# Reshaping a minibinder against a fibronectin type-III domain

The surface this binder covers is a stretch of beta strands and their adjoining loops, where aromatic rings and small side chains lie among scattered charges. It belongs to a fibronectin type-III domain-containing protein from an Acidobacteriota bacterium.

Target sequence: MSRVDQGKSGELLVKVTPVQRARHYEIRYGALGTGGTPATTFGSTAIASAQKAASVDNLTPGTTYTFQVRAYGKLGFTEWSNPVQRMCI

Starting minibinder, 92 residues: SLKMKLAKKLMSVLKSNDSDDVKIKKNKKALKDYLKQIKDKKQRKKKLKKANEVVTAVFEDGLDDPIGIAKMFVGAIGFSTDEAEKIFKKLQ

Modelled complex:
């Protein structure tokens, strides 16, 4: 589970809720289309831990992005989380 | 492709008999060399900083999963999830 906050213009901050079995996380994100149609392409980033919010920048202000997270640890990758959406300002 | 060349180098290092310290140095260098193609100096430095942090942290866990580890490393420098999946399926 994750939360997405506004950072600087063009930047969203992804706060990952840690899971017990893993320390590392992969975040994928995609822009929704016009009228809120589903994202078709996804960028990603990886983070070493969930202690700090992850910065996702170079986003377009006024565009809504969908975010999903998966954890990585000894058992491999978890499934992708339920999506969270936020418009970047 | 440069992305496939990077992925092959990361896997070769991860599967090698080198010590973790040497593997860390070699993987960080491979990622740094790949990032040289990014012309924007600020973006290049930001990606390199994240890459170095992820490499160090993942090796601290002592994982035995070269493919998953390599996926985390290329994720740190911004490969898309679909692209990384396609690349590493070819390397299995």
């Amino acid at each position: 589970m994750s939360r997405v906050d506004q950072g600087k213009s063009g930047e969203l901050l992804v706060k990952v809720t840690p899971v017990q079995r893993a320390r590392h996380y992969e975040i994928r994100y995609g822009a929704l289309g016009t009228g809120g149609t589903p994202a078709t392409t996804f960028g990603s980033t990886a983070i070493a831990s969930a202690q700090k919010a992850a910065s996702v920048d170079n986003l377009t202000p006024g565009t809504t992005y969908t975010f999903q997270v998966r954890a990585y640890g000894k058992l491999g990758f978890t499934e992708w989380s339920n999506p969270v959406q936020r418009m970047c300002i | 492709s440069l992305k496939m060349k990077l992925a092959k180098k990361l896997m070769s290092v991860l599967k090698s008999n080198d010590s973790d310290d040497v593997k860390i140095k070699k993987n960080k260098k491979a990622l740094k060399d790949y990032l040289k193609q990014i012309k924007d100096k600020k973006q290049r430095k930001k990606k390199l900083k994240k890459a170095n942090e992820v490499v160090t942290a993942v090796f601290e866990d002592g994982l035995d999963d070269p493919i998953g580890i390599a996926k985390m490393f290329v994720g740190a420098i911004g490969f898309s999830t679909d692209e990384a999946e396609k690349i590493f399926k070819k390397l299995q």

Nothing here was measured; every structure and outcome is a computed prediction. Each variant was made from the best design so far, called the parent, and compared with it. All swaps were in the binder.

## Asp61Asn/Ser80Met

Asp61, on helix 3, formed a salt bridge with target Arg23 and a hydrogen bond with target His24. Loop residue Ser80 only grazed target Phe42 and Ser44. The two swaps were predicted to leave the binder far less able to bind, and were dropped. No reliable pose emerged. Losing the charge opposite Arg23 is a plausible cause, though Met80 may have contributed.

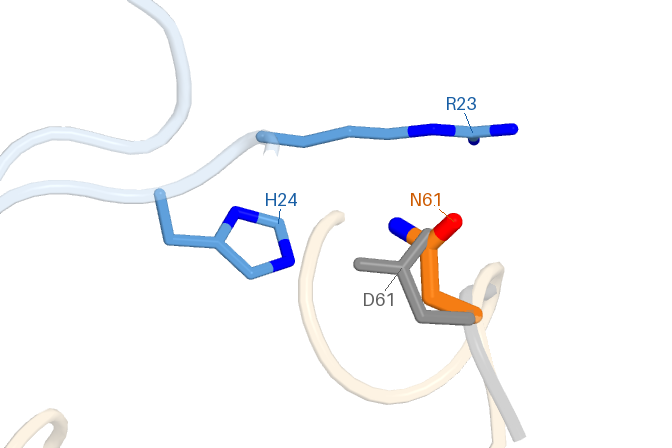
Asp61Asn overlaid on the parent's pose, with the old side chain gray, the new one orange, and target Arg23 and His24 blue. Dashes in these pictures mark polar contacts in a single prediction; the text follows the consensus of the predictions, so the two can differ.

## Leu63Phe

Leu63 sat in a loop against target Tyr72, Gly73 and Lys74. With phenylalanine there, the modelled interaction was essentially undisturbed, and the parent stayed. The ring also reached target His24, but binder Asp61 and Met72 each lost some packing, perhaps cancelling the gain.

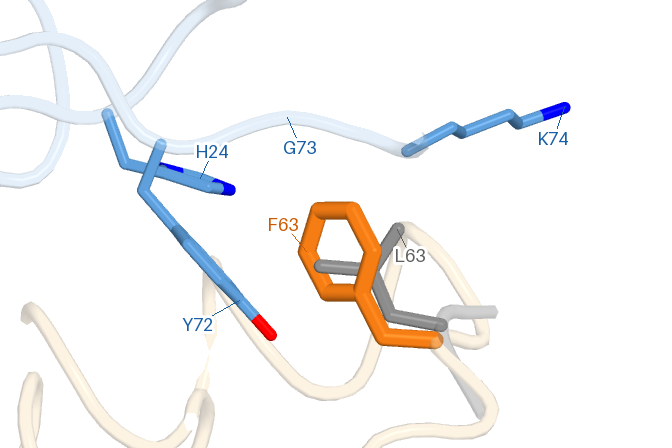
Leu63Phe beside target His24, Tyr72, Gly73 and Lys74.

## Gly75Glu

Gly75, on helix 4, made a backbone-to-backbone hydrogen bond with target Ala46. When glutamate was introduced, predicted binding weakened sharply, and the swap was discarded. The binder had no dependable placement. So close an approach probably leaves little room for a long, charged side chain, especially near target Glu26.

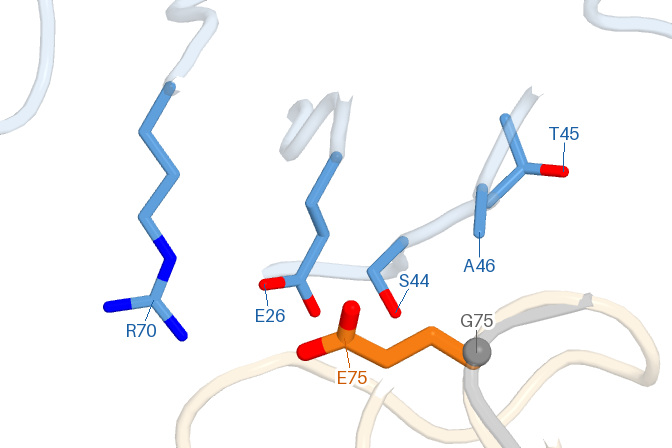
Gly75Glu overlaid on the parent's pose, near target Glu26, Ser44, Thr45, Ala46 and Arg70.

## Val58Leu

Val58, on helix 3, rested against target His24. With the binder carrying leucine instead, its computed affinity held about steady, so the parent was retained. The longer side chain reached target Tyr72 too, and one hydrogen bond appeared elsewhere as another vanished, apparently for little net benefit.

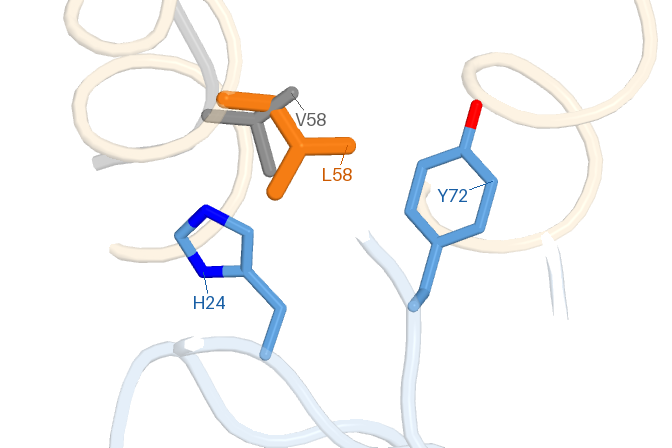
Val58Leu with target His24 and Tyr72.

## Val58Leu/Ile69Met

The same swap beside target His24 was paired with one at Ile69, on helix 4, which leaned on target Tyr72 and hydrogen-bonded to it through the backbone. In the prediction, this variant seemed to bind more strongly than the parent, and it became the new parent.

Leu58 again touched His24 and Tyr72, and Met69 kept isoleucine's contacts, while binder Gly75 lost its backbone bond. Since Val58Leu alone had been neutral, Met69 appears to have made the difference, at least alongside Leu58. Its flexible, unbranched chain may fit the tyrosine better.

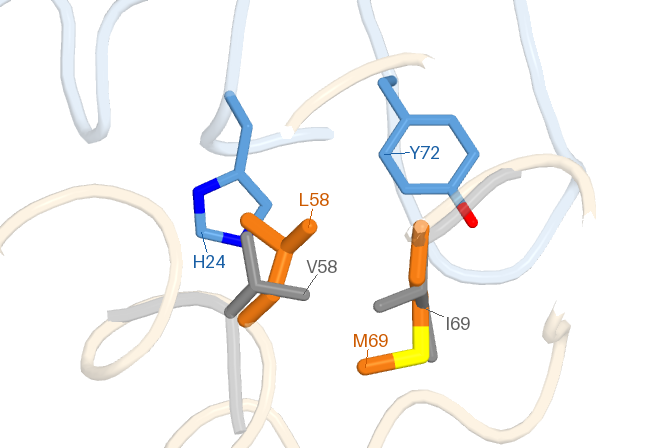
Val58Leu/Ile69Met with target His24 and Tyr72.

## Gln43Leu/Leu58Phe

Gln43, on helix 3, hydrogen-bonded to target Asp57, while Leu58 lay against target His24 and Tyr72. Set against the parent, the variant showed far inferior predicted binding and was rejected. It gave no trustworthy pose. Leucine cannot make glutamine's side-chain hydrogen bond, and phenylalanine may have crowded the target's rings.

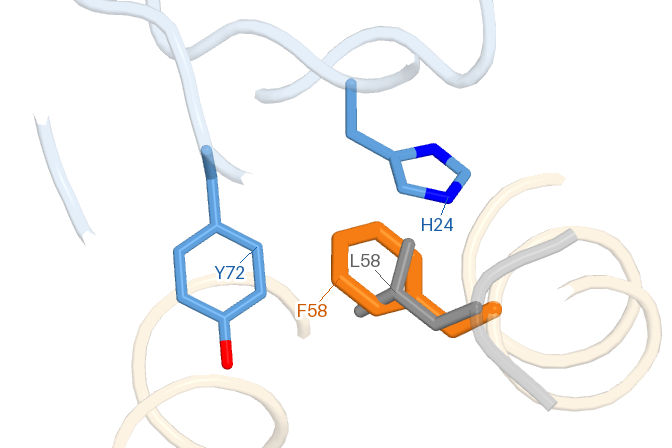
Leu58Phe with target His24 and Tyr72.

## Gly68Val/Lys71Met

On helix 4, Gly68 brushed target Tyr72 and Phe77, and Lys71 lay against that same phenylalanine. These swaps were expected to leave the binder much less able to bind, and neither was kept. The bound arrangement was uncertain. A branched valine may not fit where glycine sat, though the lost lysine could also matter.

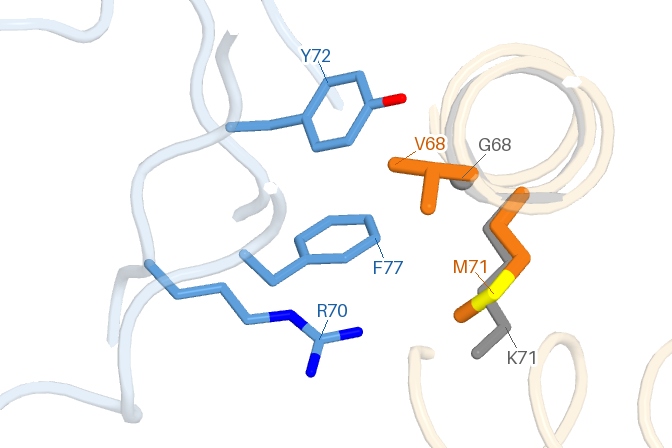
Gly68Val/Lys71Met overlaid on the parent's pose, near target Arg70, Tyr72 and Phe77.

## Lys46Asn/Met69Ile

Lys46, on helix 3, formed a salt bridge with target Asp57, and Met69 rested on target Tyr72. Due to the swaps, the modelled interaction was undermined, and the parent stood. Short, neutral Asn46 hardly reached Asp57, while Ile69 kept its backbone bond to Tyr72 but lost the packing. Either loss could account for the decline.

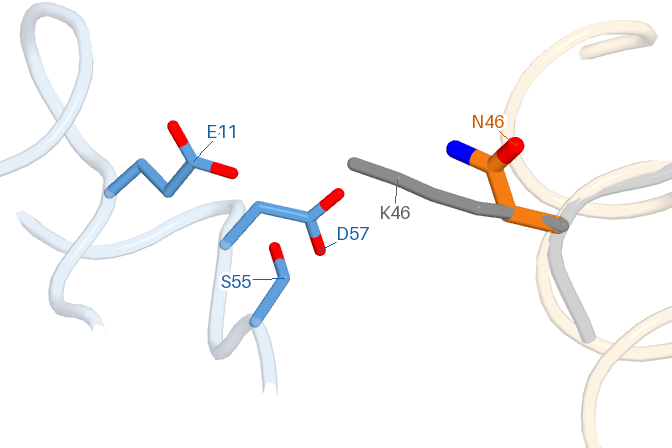
Lys46Asn near target Glu11, Ser55 and Asp57.

## Ala57Ser/Met69Leu

Ala57, on helix 3, touched target Ala48, and Met69 lay on target Tyr72. Once serine and leucine were introduced, predicted binding weakened greatly, so both were dropped.

Ser57 hydrogen-bonded to target Arg23 and His24, and binder Glu60 gained a salt bridge to Arg23. However, Leu69 no longer packed against Tyr72, and contacts with target Thr45, Ala46 and Ile47 were lost. The new polar bonds apparently could not repay those losses.

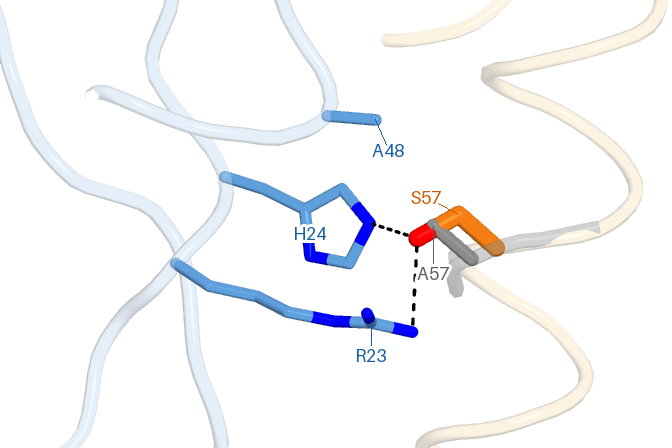
Ala57Ser near target Arg23, His24 and Ala48.

## Met72Phe

Binder Met72 reached from helix 4 into a patch formed by target His24, Tyr25, Ala46, Tyr72 and Phe77. With phenylalanine in its place, computed affinity rose, and this variant became the parent.

Phe72 kept all those neighbors and added target Glu26. Binder Lys50 shifted from target Thr45 to Ala46, and helix 3 lost packing on target Ile47 and Ala48. A broad, rigid ring probably fills this aromatic patch better than methionine does.

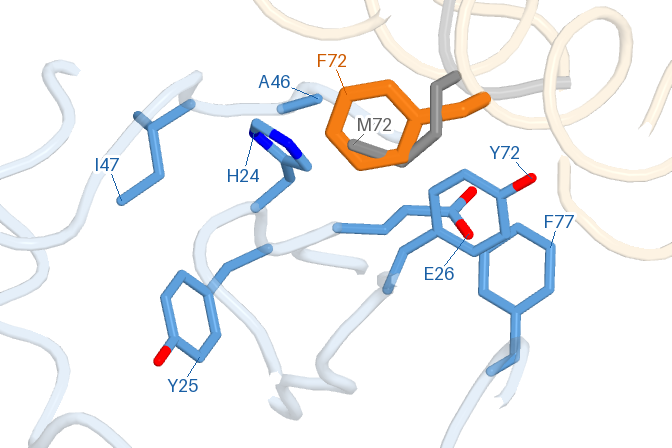
Met72Phe among target His24, Tyr25, Glu26, Ala46, Tyr72 and Phe77.

## Gln43Leu/Leu58Ser

Gln43 still bonded to target Asp57, and Leu58 still touched target His24 and Tyr72. The modelled variant seemed to bind far less strongly than the parent and was set aside. No convincing pose was found. Small, polar serine would likely leave those rings uncovered, but Gln43Leu, shared with the earlier Leu58Phe variant, could explain both results.

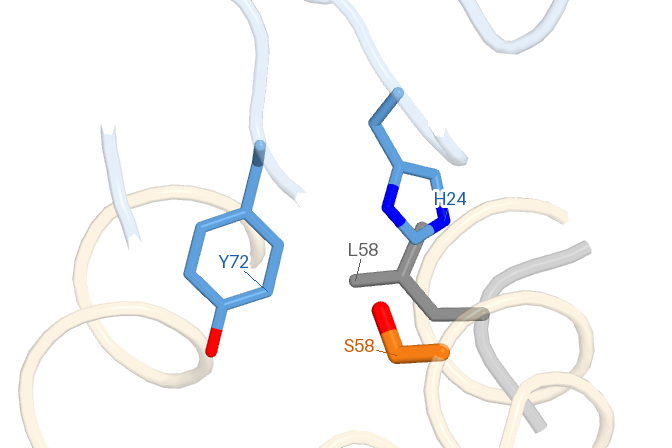
Leu58Ser with target His24 and Tyr72.

## Asp61His/Phe72Ile

Asp61 paired with target Arg23 and His24, while binder Phe72 occupied the aromatic patch. Compared with the parent, the variant had much poorer predicted binding and was not kept. Its placement was unresolved. Histidine would give up the salt bridge and isoleucine would cover less of the patch, but their effects cannot be separated.

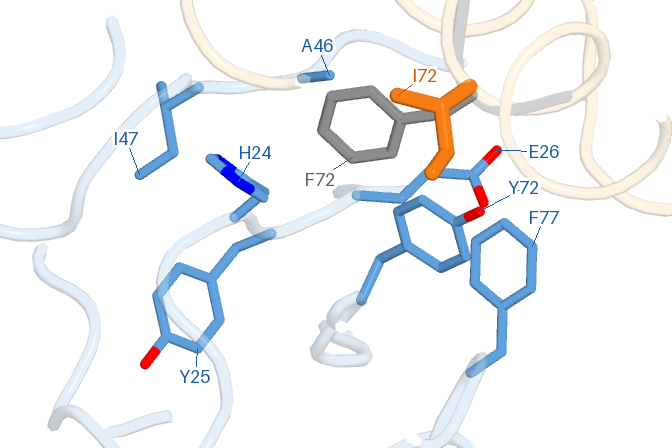
Phe72Ile among target His24, Tyr25, Glu26, Ala46, Tyr72 and Phe77.

## Phe72Ser

Here only binder Phe72 changed, exchanging the ring in the target's aromatic patch for serine. This was predicted to leave the binder far less able to bind, and phenylalanine stayed. No reliable complex emerged, suggesting that the interface depends on a large hydrophobic side chain here.

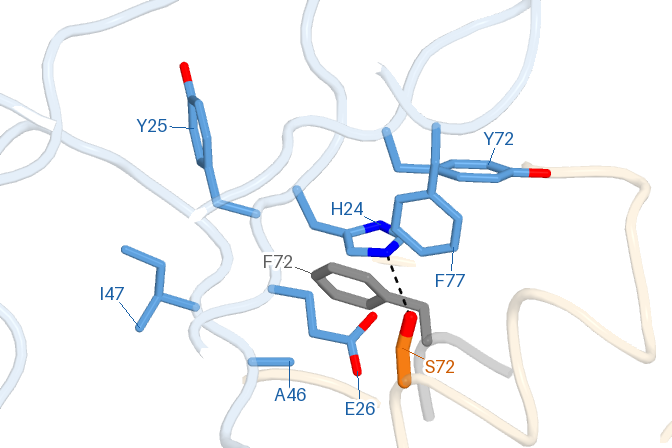
Phe72Ser among target His24, Tyr25, Glu26, Ala46, Tyr72 and Phe77.

## Lys50Arg/Gly75Ala

Lys50, on helix 3, touched target Ala46 and bonded to its backbone. Gly75 by now only skimmed target Glu26 and Ser44 through Ala46. Due to these swaps, the computed interaction was reinforced, and both passed into the new parent.

Arg50 hydrogen-bonded to target Thr45 and the Ser55 backbone while lying across Ala46 and Ile47. Ala75 nestled against Glu26. Binder Lys46 also engaged Ser55, and binder Val54 regained Ile47. Arginine's broad tip probably helped span neighboring strands, and alanine's methyl may have filled a small gap, but neither was tested alone.

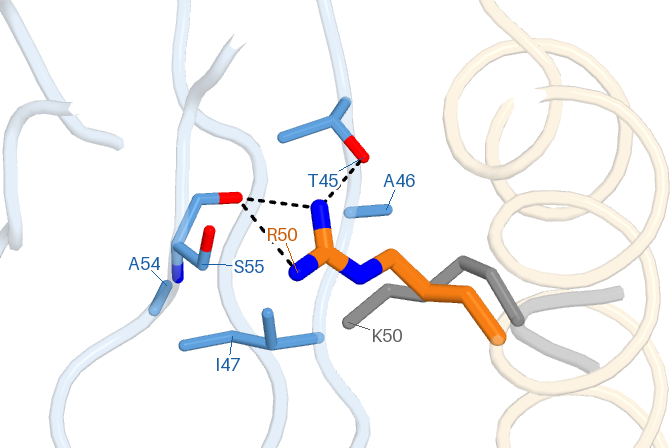
Lys50Arg beside target Thr45, Ala46, Ile47, Ala54 and Ser55.

## Gln43His/Leu63Trp

Gln43 bonded to target Asp57 and touched Asn58, while Leu63 covered target Tyr72, Gly73 and Lys74. When histidine and tryptophan were introduced, predicted binding weakened steeply, and the parent was kept.

Trp63 added packing on target His24 and a hydrogen bond to Tyr72. However, His43 lost the Asp57 bond, binder Lys46 left target Ser55 for Glu11, and binder Met69 lost its packing on Tyr72. The larger rings may have disturbed more than they contributed.

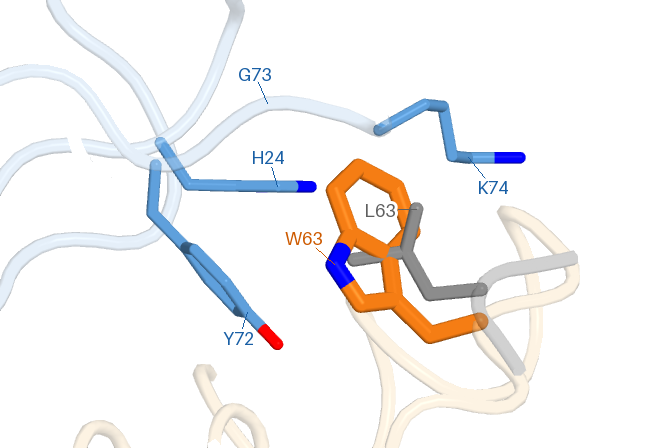
Leu63Trp beside target His24, Tyr72, Gly73 and Lys74.

## Gln43Met/Ala75Asp

Gln43 contacted target Asp57 and Asn58, and Ala75 sat against target Glu26. With the binder carrying both swaps, its expected affinity fell sharply, and the variant was discarded.

The binder adopted a different pose, with Met43 lacking a steady partner and Asp75 forming salt bridges to target Arg21 and Lys74. As with Gly75Glu, an acid near Glu26 may have made the original arrangement unfavorable.

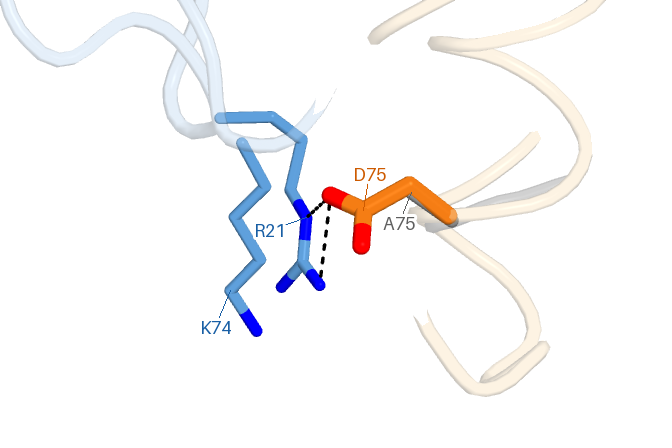
Ala75Asp near target Arg21 and Lys74, with the parent overlaid on the variant's pose.

## Gln43His/Phe79Lys

Gln43 engaged target Asp57 and Asn58, whereas loop residue Phe79 scarcely met target Ser44. In the model, this variant seemed to bind much less strongly than the parent, and it was dropped.

His43 bonded to Asn58 instead of Asp57, and the Lys79 backbone bonded to Ser44. Binder Lys46 lost target Ser55, and binder Thr81 lost its backbone bond to Ser44, while other contacts appeared. These mixed changes do not readily explain so large a decline.

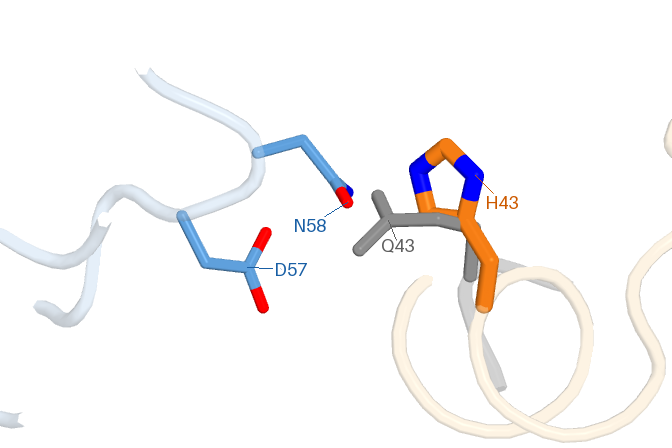
Gln43His with target Asp57 and Asn58.

## Gln43Glu/Val54Phe

Gln43 hydrogen-bonded to target Asp57, and Val54, further along helix 3, rested on target Ile47. Set against the parent, the variant's predicted binding was far inferior, so neither swap was kept. No dependable pose resulted. Glutamate may have repelled Asp57, and phenylalanine may have been too bulky beside Ile47.

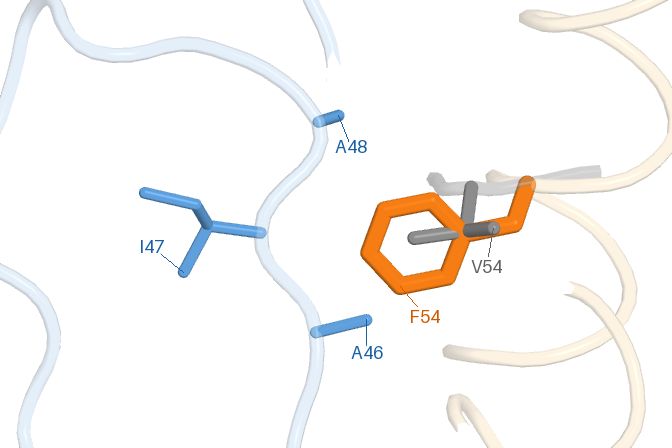
Val54Phe near target Ala46, Ile47 and Ala48.

## The final design: Lys50Arg/Val58Leu/Ile69Met/Met72Phe/Gly75Ala

The best design carried these five swaps. It was predicted to bind far better than the starting design, with a confidently modelled interface.

Final sequence: SLKMKLAKKLMSVLKSNDSDDVKIKKNKKALKDYLKQIKDKKQRKKKLKRANEVVTALFEDGLDDPIGMAKFFVAAIGFSTDEAEKIFKKLQ

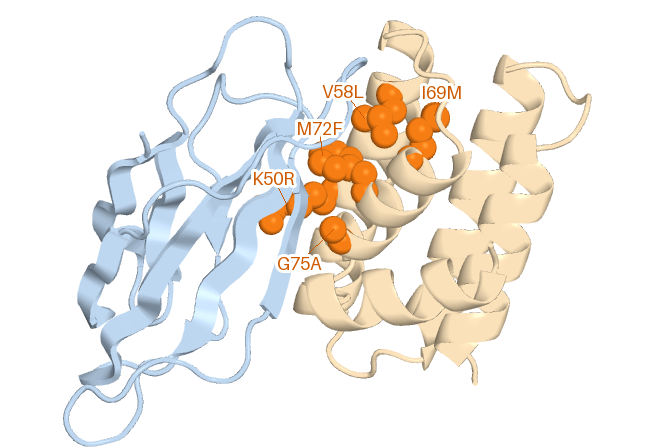
The whole final complex, with the target pale blue, the binder pale orange and the side chains that differ from the start as orange spheres.

## What this target wants from a binder

The predictions favor a hydrophobic center over target His24, Tyr72 and Phe77. The clearest evidence is at binder position 72, where phenylalanine beat methionine and serine fared very badly. Around it, they favor flexible methionine at 69 and moderate hydrophobic side chains at 54, 58 and 63. Valine and leucine were comparable at 58, as were leucine and phenylalanine at 63. Position 75, facing target Glu26, is best kept small and uncharged.

At the rim, the favored design pairs binder Asp61 with target Arg23 and His24, binder Arg50 with target Thr45 and Ser55, and binder Gln43 and Lys46 with target Asp57. Binder Asp65 adds a hydrogen bond to target Tyr72, Lys71 covers target Phe77, and Thr81 bonds to target Glu26 and Ser44.

The predictions argue most directly against an acid at binder position 75 or a small polar residue at 72. Replacing Gln43, Lys46 or Asp61, or adding much bulk at 54, 58, 63 or 68, also looks risky, although that evidence comes from paired swaps. Extra contacts alone were no guarantee of better predicted binding, and every variant that advanced kept its packing on the target's aromatic patch.